The target is a glutaredoxin family protein with this sequence: MANIQHVEGQDKGKVLIYTLSTCSWCKKTKRLLKDLKVAYDYIDVDLEDMEEQDRLELIIMKFNPRASFPTIVINDTESINGYKPREIKERFK

The starting binder is a nanobody (VHH): QLQLVESGGGLVQAGGSMRLSCAASRNATFSSMGWHRQAPGKQRELVAKIISRHLIYADSVKGRFTISRDNTKNTVYLQMNSLKVEDTAVYYCAALDNDTELRYWGQGTQVTVSS

Here is the predicted structure of the unmutated complex.
Amino acid sequence: MANIQHVEGQDKGKVLIYTLSTCSWCKKTKRLLKDLKVAYDYIDVDLEDMEEQDRLELIIMKFNPRASFPTIVINDTESINGYKPREIKERFK
Amino acid sequence: QLQLVESGGGLVQAGGSMRLSCAASRNATFSSMGWHRQAPGKQRELVAKIISRHLIYADSVKGRFTISRDNTKNTVYLQMNSLKVEDTAVYYCAALDNDTELRYWGQGTQVTVSS
Repeated sequence: MANIQHVEGQDKGKVLIYTLSTCSWCKKTKRLLKDLKVAYDYIDVDLEDMEEQDRLELIIMKFNPRASFPTIVINDTESINGYKPREIKERFK
Repeated sequence: QLQLVESGGGLVQAGGSMRLSCAASRNATFSSMGWHRQAPGKQRELVAKIISRHLIYADSVKGRFTISRDNTKNTVYLQMNSLKVEDTAVYYCAALDNDTELRYWGQGTQVTVSS
């Protein structure tokens, strides 16, 4: 099972971010969501074991064909693929 | 049938360098490609992997090994520098195929580091 981390904030829907622990754009995205006071969960994919990394990569590919990081999945149905501050601000305003 | 073909293994003295290559036998879309290794009596472990343009390394090889990818040929490379006896293992190429949702493994190539 993936190690899901929770960040407190306002409930703006189910927000799950797939990240890498070493990724600077992932850190910027987390900072932006914190500044917007949005509740979210995240998974540092690179810290999961081999089988879980495979499962997570395949999930990411269904939303983001490039499998780039970060990938922000909202309500299990839509995504914002990458650090896109204007799009993120608009979606959670 | 998709096959991953490794090359470049062998015997090397400690402190030396070696480069491994792995190519897919036909075009395929991979979410990731990389290298794992298995030493005698141990579990197979991740060495290095490329997901999109991001590089992931095991702590034990950081600063010594470099993974790279030739996108035009579905080929991944592992440059291994400052080799240690504990790097002795069978090295397996691995790729996660987006279309089949399966991980594929190469046959493995032996790397032996002698003191």

The site on the target has a helical part, where M50, L58 and M61 lie among the polar D46, Q53, D54 and E57, and a loop part that includes L20 and the stretch from R66 to F69. The nanobody meets the helical part mainly with CDR1, CDR3 and its framework, while CDR2 spans both parts. Numbering is sequential along each chain and follows no antibody scheme.

All structures and binding outcomes here come from computational prediction, and none was measured. Each design is compared with the running best, which at first is the starting nanobody.

## Design 1: L96V

What happens when L96V shortens a leucine in CDR3?

The design underperforms the start in silico by a wide margin. Binder L96 rests against target D54, E57 and L58, and with valine no reliable binding arrangement is predicted. Valine is shorter and branches nearer the backbone, so it probably cannot fill the same space on the helix.

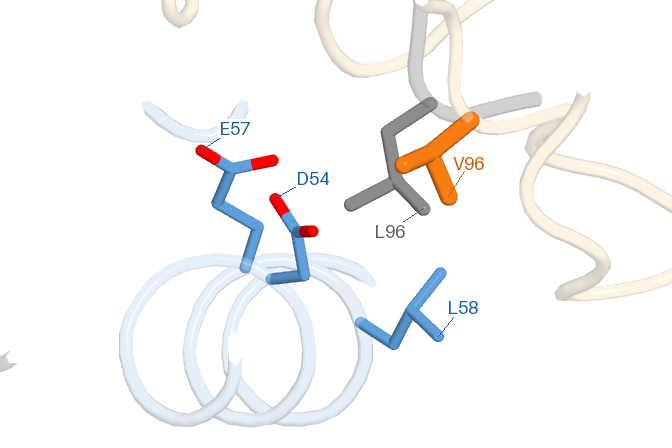
L96V is shown with the old side chain in gray, the new one in orange and target D54, E57 and L58 in blue. Throughout, dashed lines are the polar contacts of just the one model drawn; a bond that most other predictions lack is treated as absent in the text.

## Design 2: N98D

How does the nanobody fare when N98D turns a CDR3 amide into an acid?

It underperforms in silico. Either residue touches target M61, but binder S31 loses its hydrogen bond to target E57. Binder R53 also comes near the like-charged target R66, while binder H54 gains contact with target S68. An added negative charge may be unwelcome beside an already acidic helix.

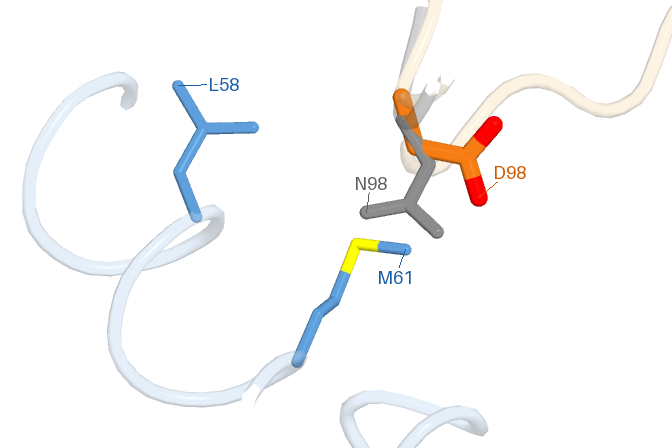
N98D is shown beside target L58 and M61.

## Design 3: I51F

What does an aromatic ring do in CDR2, through I51F?

The design ties with the start in silico, and the swap is not kept. Phenylalanine retains the isoleucine's contacts with target E57, A67 and F69 and also reaches target I60. Meanwhile binder S31 loses contact with target M61, so gain and loss may cancel.

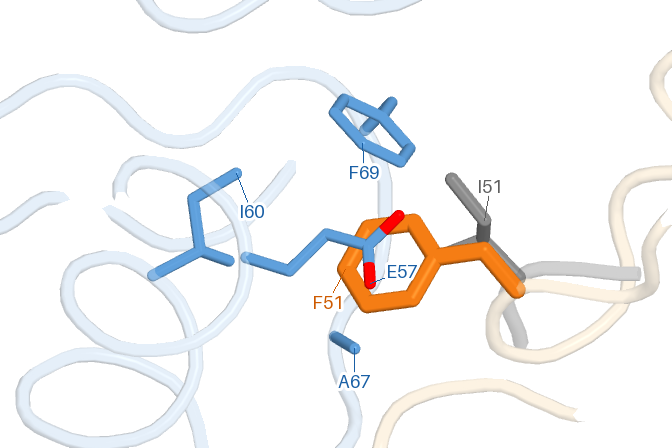
I51F appears with target E57, I60, A67 and F69.

## Design 4: I51S

What if I51S makes the same position small and polar?

This swap underperforms heavily in silico. The isoleucine sits against target A67, F69 and E57, whereas the serine variant cannot be placed on the target with confidence. A likely cause is the loss of nonpolar bulk over that patch.

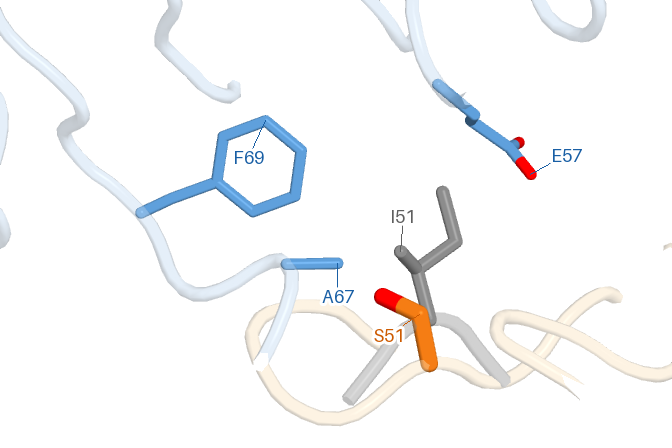
I51S is laid onto the earlier design's pose, near target E57, A67 and F69.

## Design 5: R53E

What follows from reversing a CDR2 charge with R53E?

The design outperforms the start in silico and becomes the running best. Neither residue holds a steady contact with the target in this comparison, so contacts do not explain the gain. One plausible reason is electrostatic: target R66 is nearby, and its positive charge should suit glutamate better than another arginine.

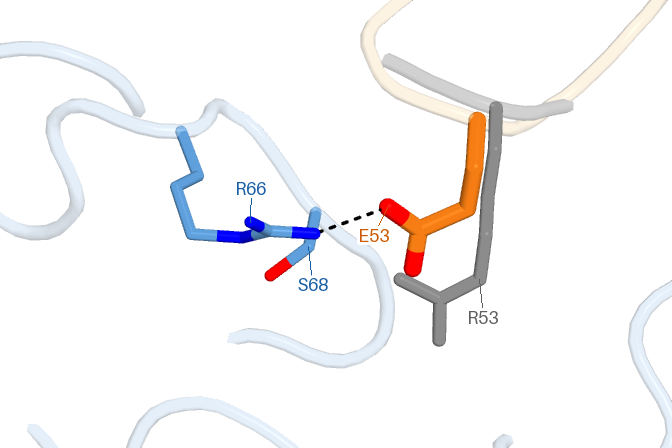
R53E is shown with target R66 and S68.

## Design 6: I51N

With E53 in place, how does the CDR2 swap I51N compare?

It greatly underperforms the running best in silico. The isoleucine's packing against target E57, A67 and F69 gives way to an uncertain complex. Asparagine is close to isoleucine in size, which suggests that this position needs nonpolar character as well as volume.

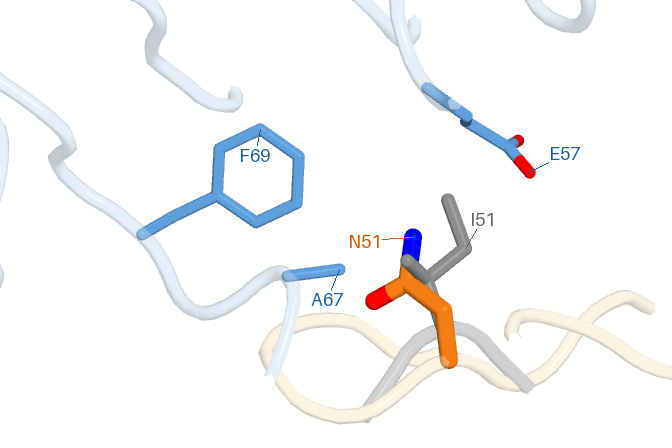
I51N is laid onto the earlier design's pose, beside target E57, A67 and F69.

## Design 7: I51F

How does I51F fare in a nanobody that carries E53?

Here it underperforms in silico. The ring again adds target I60 to the isoleucine's contacts, and binder S52 gains packing and a backbone hydrogen bond at target A67. However, binder L96 loses touch with target E57. The larger ring may shift the fit toward the loop at the helix's expense, so new contacts need not mean a better design.

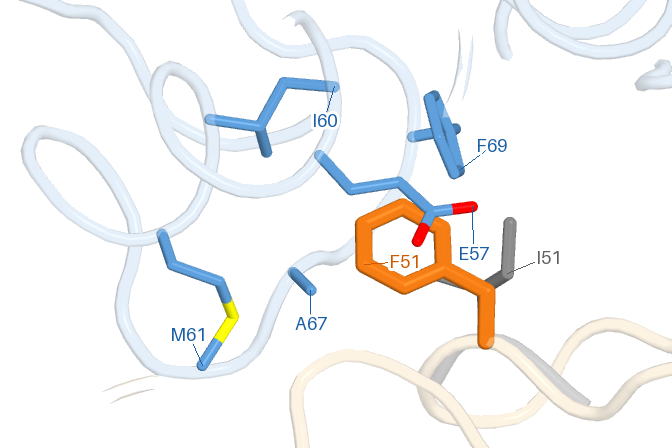
I51F is drawn among target E57, I60, M61, A67 and F69.

## Design 8: I51K

What comes of a positive charge at this CDR2 position, with I51K?

In silico, the design underperforms by a large margin and yields no dependable model of the complex. Lysine could in principle pair with target E57, but the isoleucine also covers target A67 and F69. Burying a charge against those nonpolar residues is probably costly.

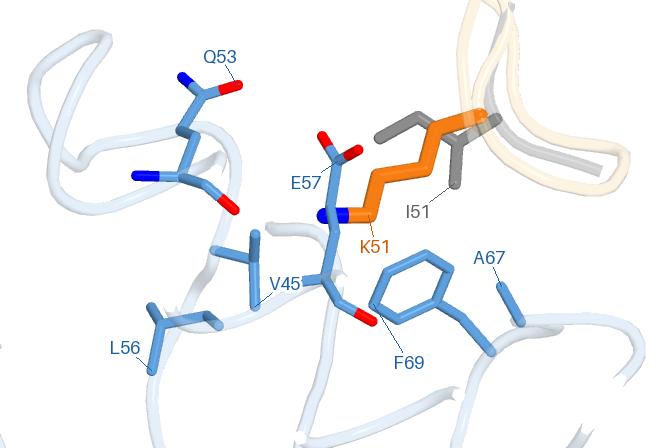
I51K is laid onto the earlier design's pose, with target V45, Q53, L56, E57, A67 and F69.

## Design 9: S31R

What happens when S31R puts a long, charged side chain in CDR1?

The swap outperforms the running best in silico and is carried forward. The serine hydrogen-bonds to target E57 and touches M61. Arginine gives up that bond but keeps M61, lies against target R66 and A67, and hydrogen-bonds to the backbone of target P65. This added reach appears to outweigh the repulsion expected from R66.

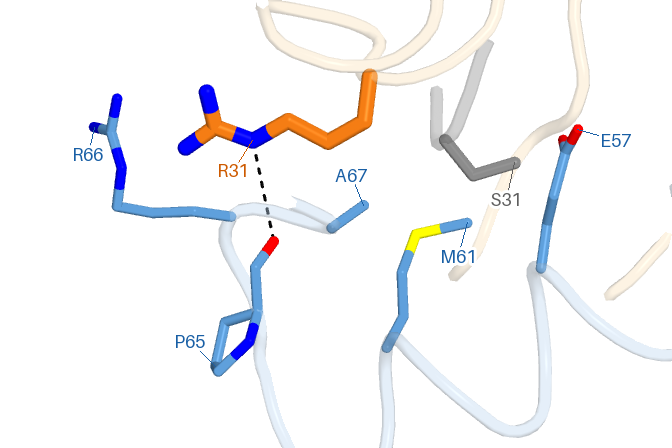
S31R is shown with target E57, M61, P65, R66 and A67.

## Design 10: L96F

How does CDR3 respond to the larger side chain of L96F?

The design underperforms sharply in silico. Leucine fits against target D54, E57 and L58, but phenylalanine leaves the nanobody without a convincing placement. Together with the valine result, this suggests that shape matters here and hydrophobicity alone is not enough.

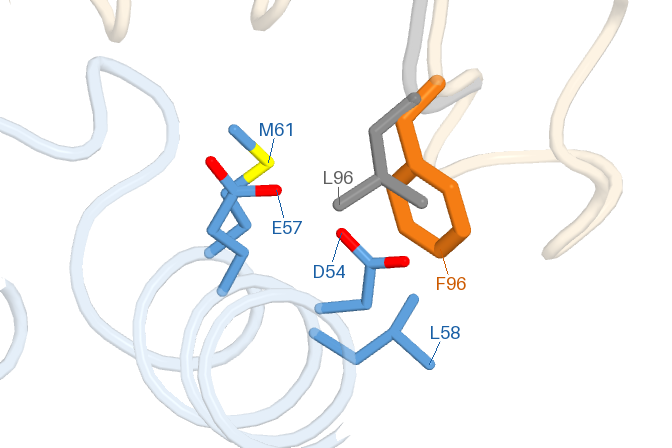
L96F appears beside target D54, E57, L58 and M61.

## Design 11: S52G

What is the effect of removing a CDR2 side chain with S52G?

Glycine underperforms serine in silico. Binder S52 hydrogen-bonds to the backbone of target R66, while glycine only grazes R66 and A67. Binder H54 picks up a contact with target S68, which apparently does not repay the lost bond. Glycine may also make the loop more flexible.

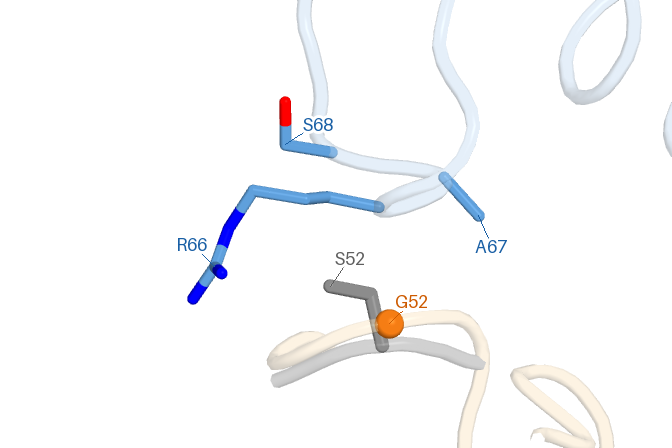
S52G is shown next to target R66, A67 and S68.

## Design 12: H54V

What happens when H54V trades a CDR2 ring for a small branched side chain?

The result underperforms severely in silico. Binder H54 lies against target L20 and F69 and hydrogen-bonds to the F69 backbone, and with valine no trustworthy complex emerges. Valine has neither a flat ring nor a side chain that can hydrogen-bond, and either loss could matter.

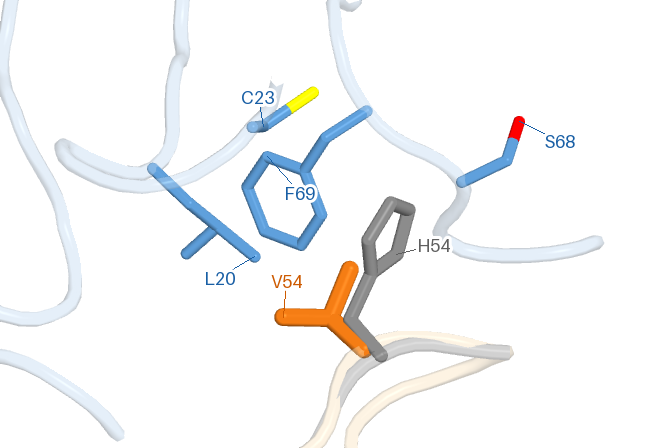
H54V is laid onto the earlier design's pose, near target L20, C23, S68 and F69.

## Design 13: R31V

How does a compact nonpolar residue do in CDR1, through R31V?

It outperforms arginine in silico by a wide margin, giving a new running best. Valine leaves target P65, R66 and A67 and settles against target E57 and M61. Elsewhere, binder S52 gains contact with target S68, and binder I56 loses contact with target D46. The benefit plausibly comes from a snug fit on the helix and from removing a positive charge near R66.

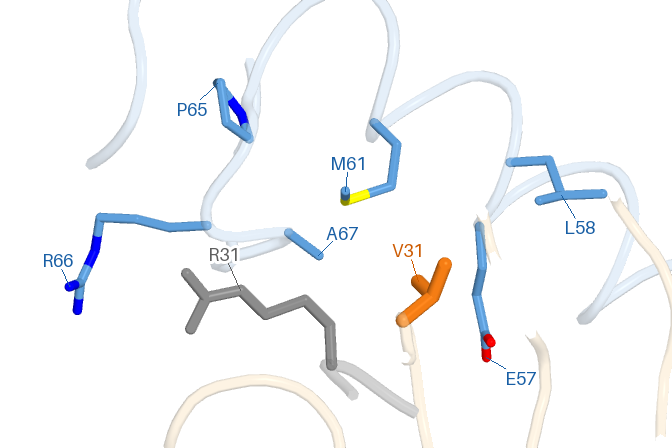
R31V is drawn with target E57, L58, M61, P65, R66 and A67.

## Design 14: E101V

What does E101V do by replacing a CDR3 acid with a nonpolar residue?

This design underperforms in silico. Both side chains touch target L58, and binder I56 regains target D46, so the contacts offer no clear explanation. Glutamate may benefit from a longer-range attraction to target K62, or simply suit a partly exposed position.

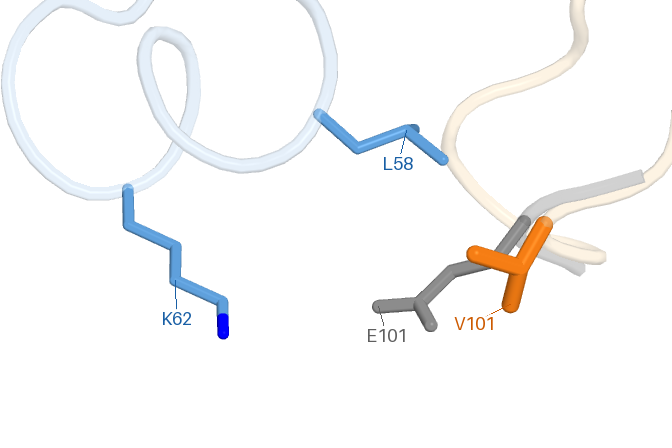
E101V is shown beside target L58 and K62.

## Design 15: S52R

What follows when S52R brings arginine into CDR2?

The swap underperforms markedly in silico, falling far behind the running best. Arginine leans on target R66 and A67 but loses the serine's hydrogen bond to the R66 backbone and its contact with target S68. Binder I51 also loses target A67. As with glycine, the missing bond is a likely cause, and here bulk may disturb the neighboring packing too.

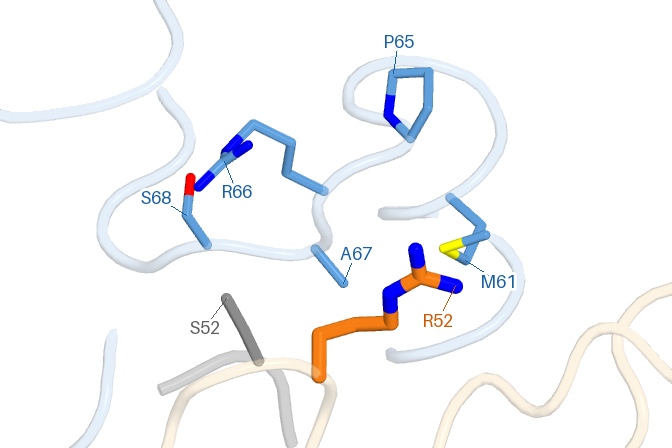
S52R appears with target M61, P65, R66, A67 and S68.

## Design 16: L96Y

How does the design fare with L96Y, which puts a hydroxyl-bearing ring in CDR3?

It underperforms drastically in silico. In the running best, the leucine contacts target D54 and L58, whereas the tyrosine variant has no well-defined bound position. As with phenylalanine, the ring is probably too bulky for this spot on the helix.

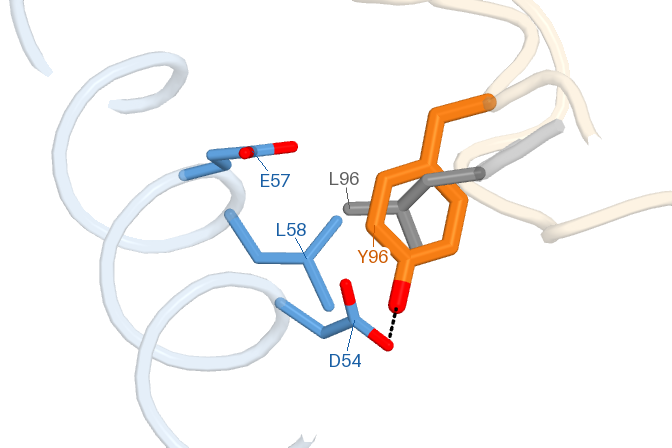
L96Y is shown with target D54, E57 and L58.

## Design 17: L102K

What changes when L102K swaps another CDR3 leucine for lysine?

The design performs about level with the running best in silico, and L102 stays. Neither side chain makes lasting contact with the target, which probably explains why so different a residue is tolerated.

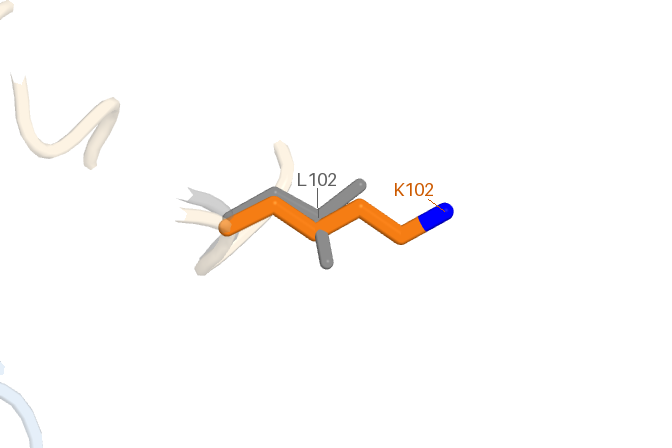
L102K is shown with no target residue close enough to draw.

## Design 18: V31A

What is the effect of trimming the CDR1 valine with V31A?

Alanine underperforms in silico. Valine sits firmly against target E57 and M61, while alanine only brushes them. Being small and uncharged therefore seems insufficient, and valine's own packing probably contributes.

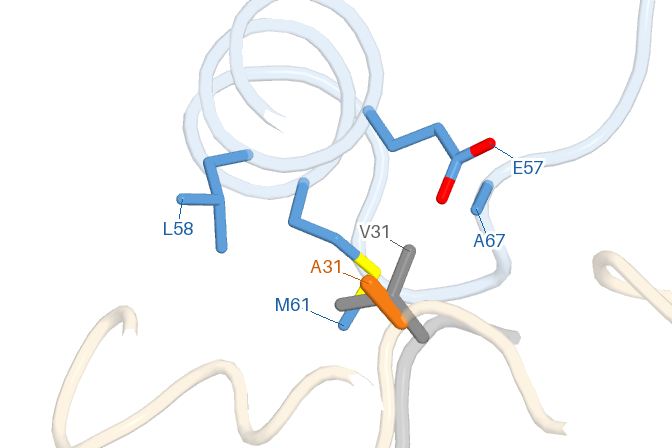
V31A is drawn near target E57, L58, M61 and A67.

## Design 19: V31H

What if V31H places a polar ring at that CDR1 position?

In silico it underperforms by a long way. Histidine keeps target M61 but loses E57, reaching instead to target R66 and A67 and hydrogen-bonding to the P65 backbone, much as arginine does. Both trail valine by far, so positive charge alone is unlikely to explain the gap. Compact packing on the helix seems to be worth more than these loop contacts.

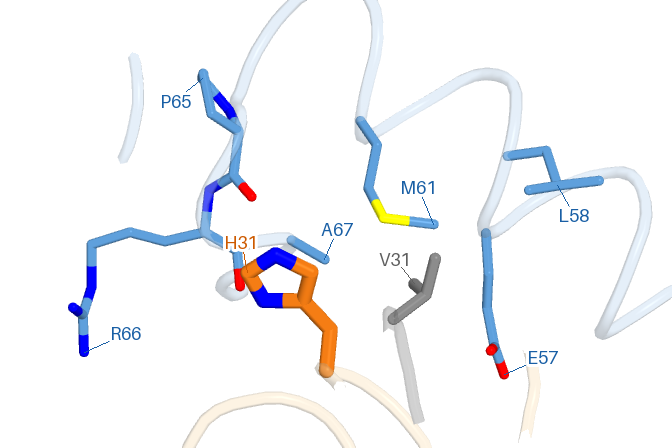
V31H is shown with target E57, L58, M61, P65, R66 and A67.

## The best design and what the target wants

The best design of the series carries R53E and S31V, the latter by way of R31, and far outperforms the start in silico. Its sequence is: QLQLVESGGGLVQAGGSMRLSCAASRNATFVSMGWHRQAPGKQRELVAKIISEHLIYADSVKGRFTISRDNTKNTVYLQMNSLKVEDTAVYYCAALDNDTELRYWGQGTQVTVSS

Its interface is predicted with confidence. In this model binder E53 forms a salt bridge with target R66, which supports the electrostatic reading of that swap.

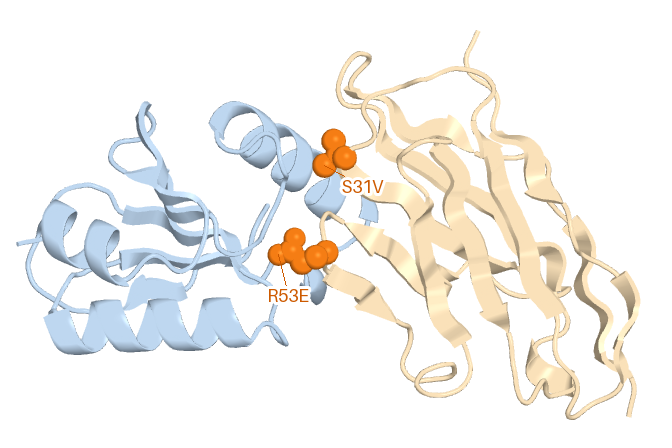
The whole final complex has the target in pale blue, the binder in pale orange and the side chains that differ from the start as orange spheres.

Along the target's helix, the predictions favor aliphatic side chains of closely matched size: valine at binder position 31 against target E57 and M61, and leucine at 96 against target D54 and L58. Smaller residues and rings do worse at both. Nearby, binder N98 is preferred to aspartate and E101 to valine.

The modelled interface also uses binder S32 and K49 as polar partners for target E57, with K49 bonding to target Q53 as well. Binder R103 pairs with target D54 and joins W105 in covering target M50. These positions are never swapped, so their importance is untested.

At the target's loops, the predictions favor isoleucine at binder position 51 over target A67 and F69, serine at 52 to bond with the R66 backbone, glutamate at 53 to complement the charge of R66, and histidine at 54 against target L20 and F69. They argue against polar or charged residues at 51, where a larger ring also brings no gain, against arginine at 52 or 53, and against giving up the hydrogen bonds that S52 and H54 make to the target's backbone.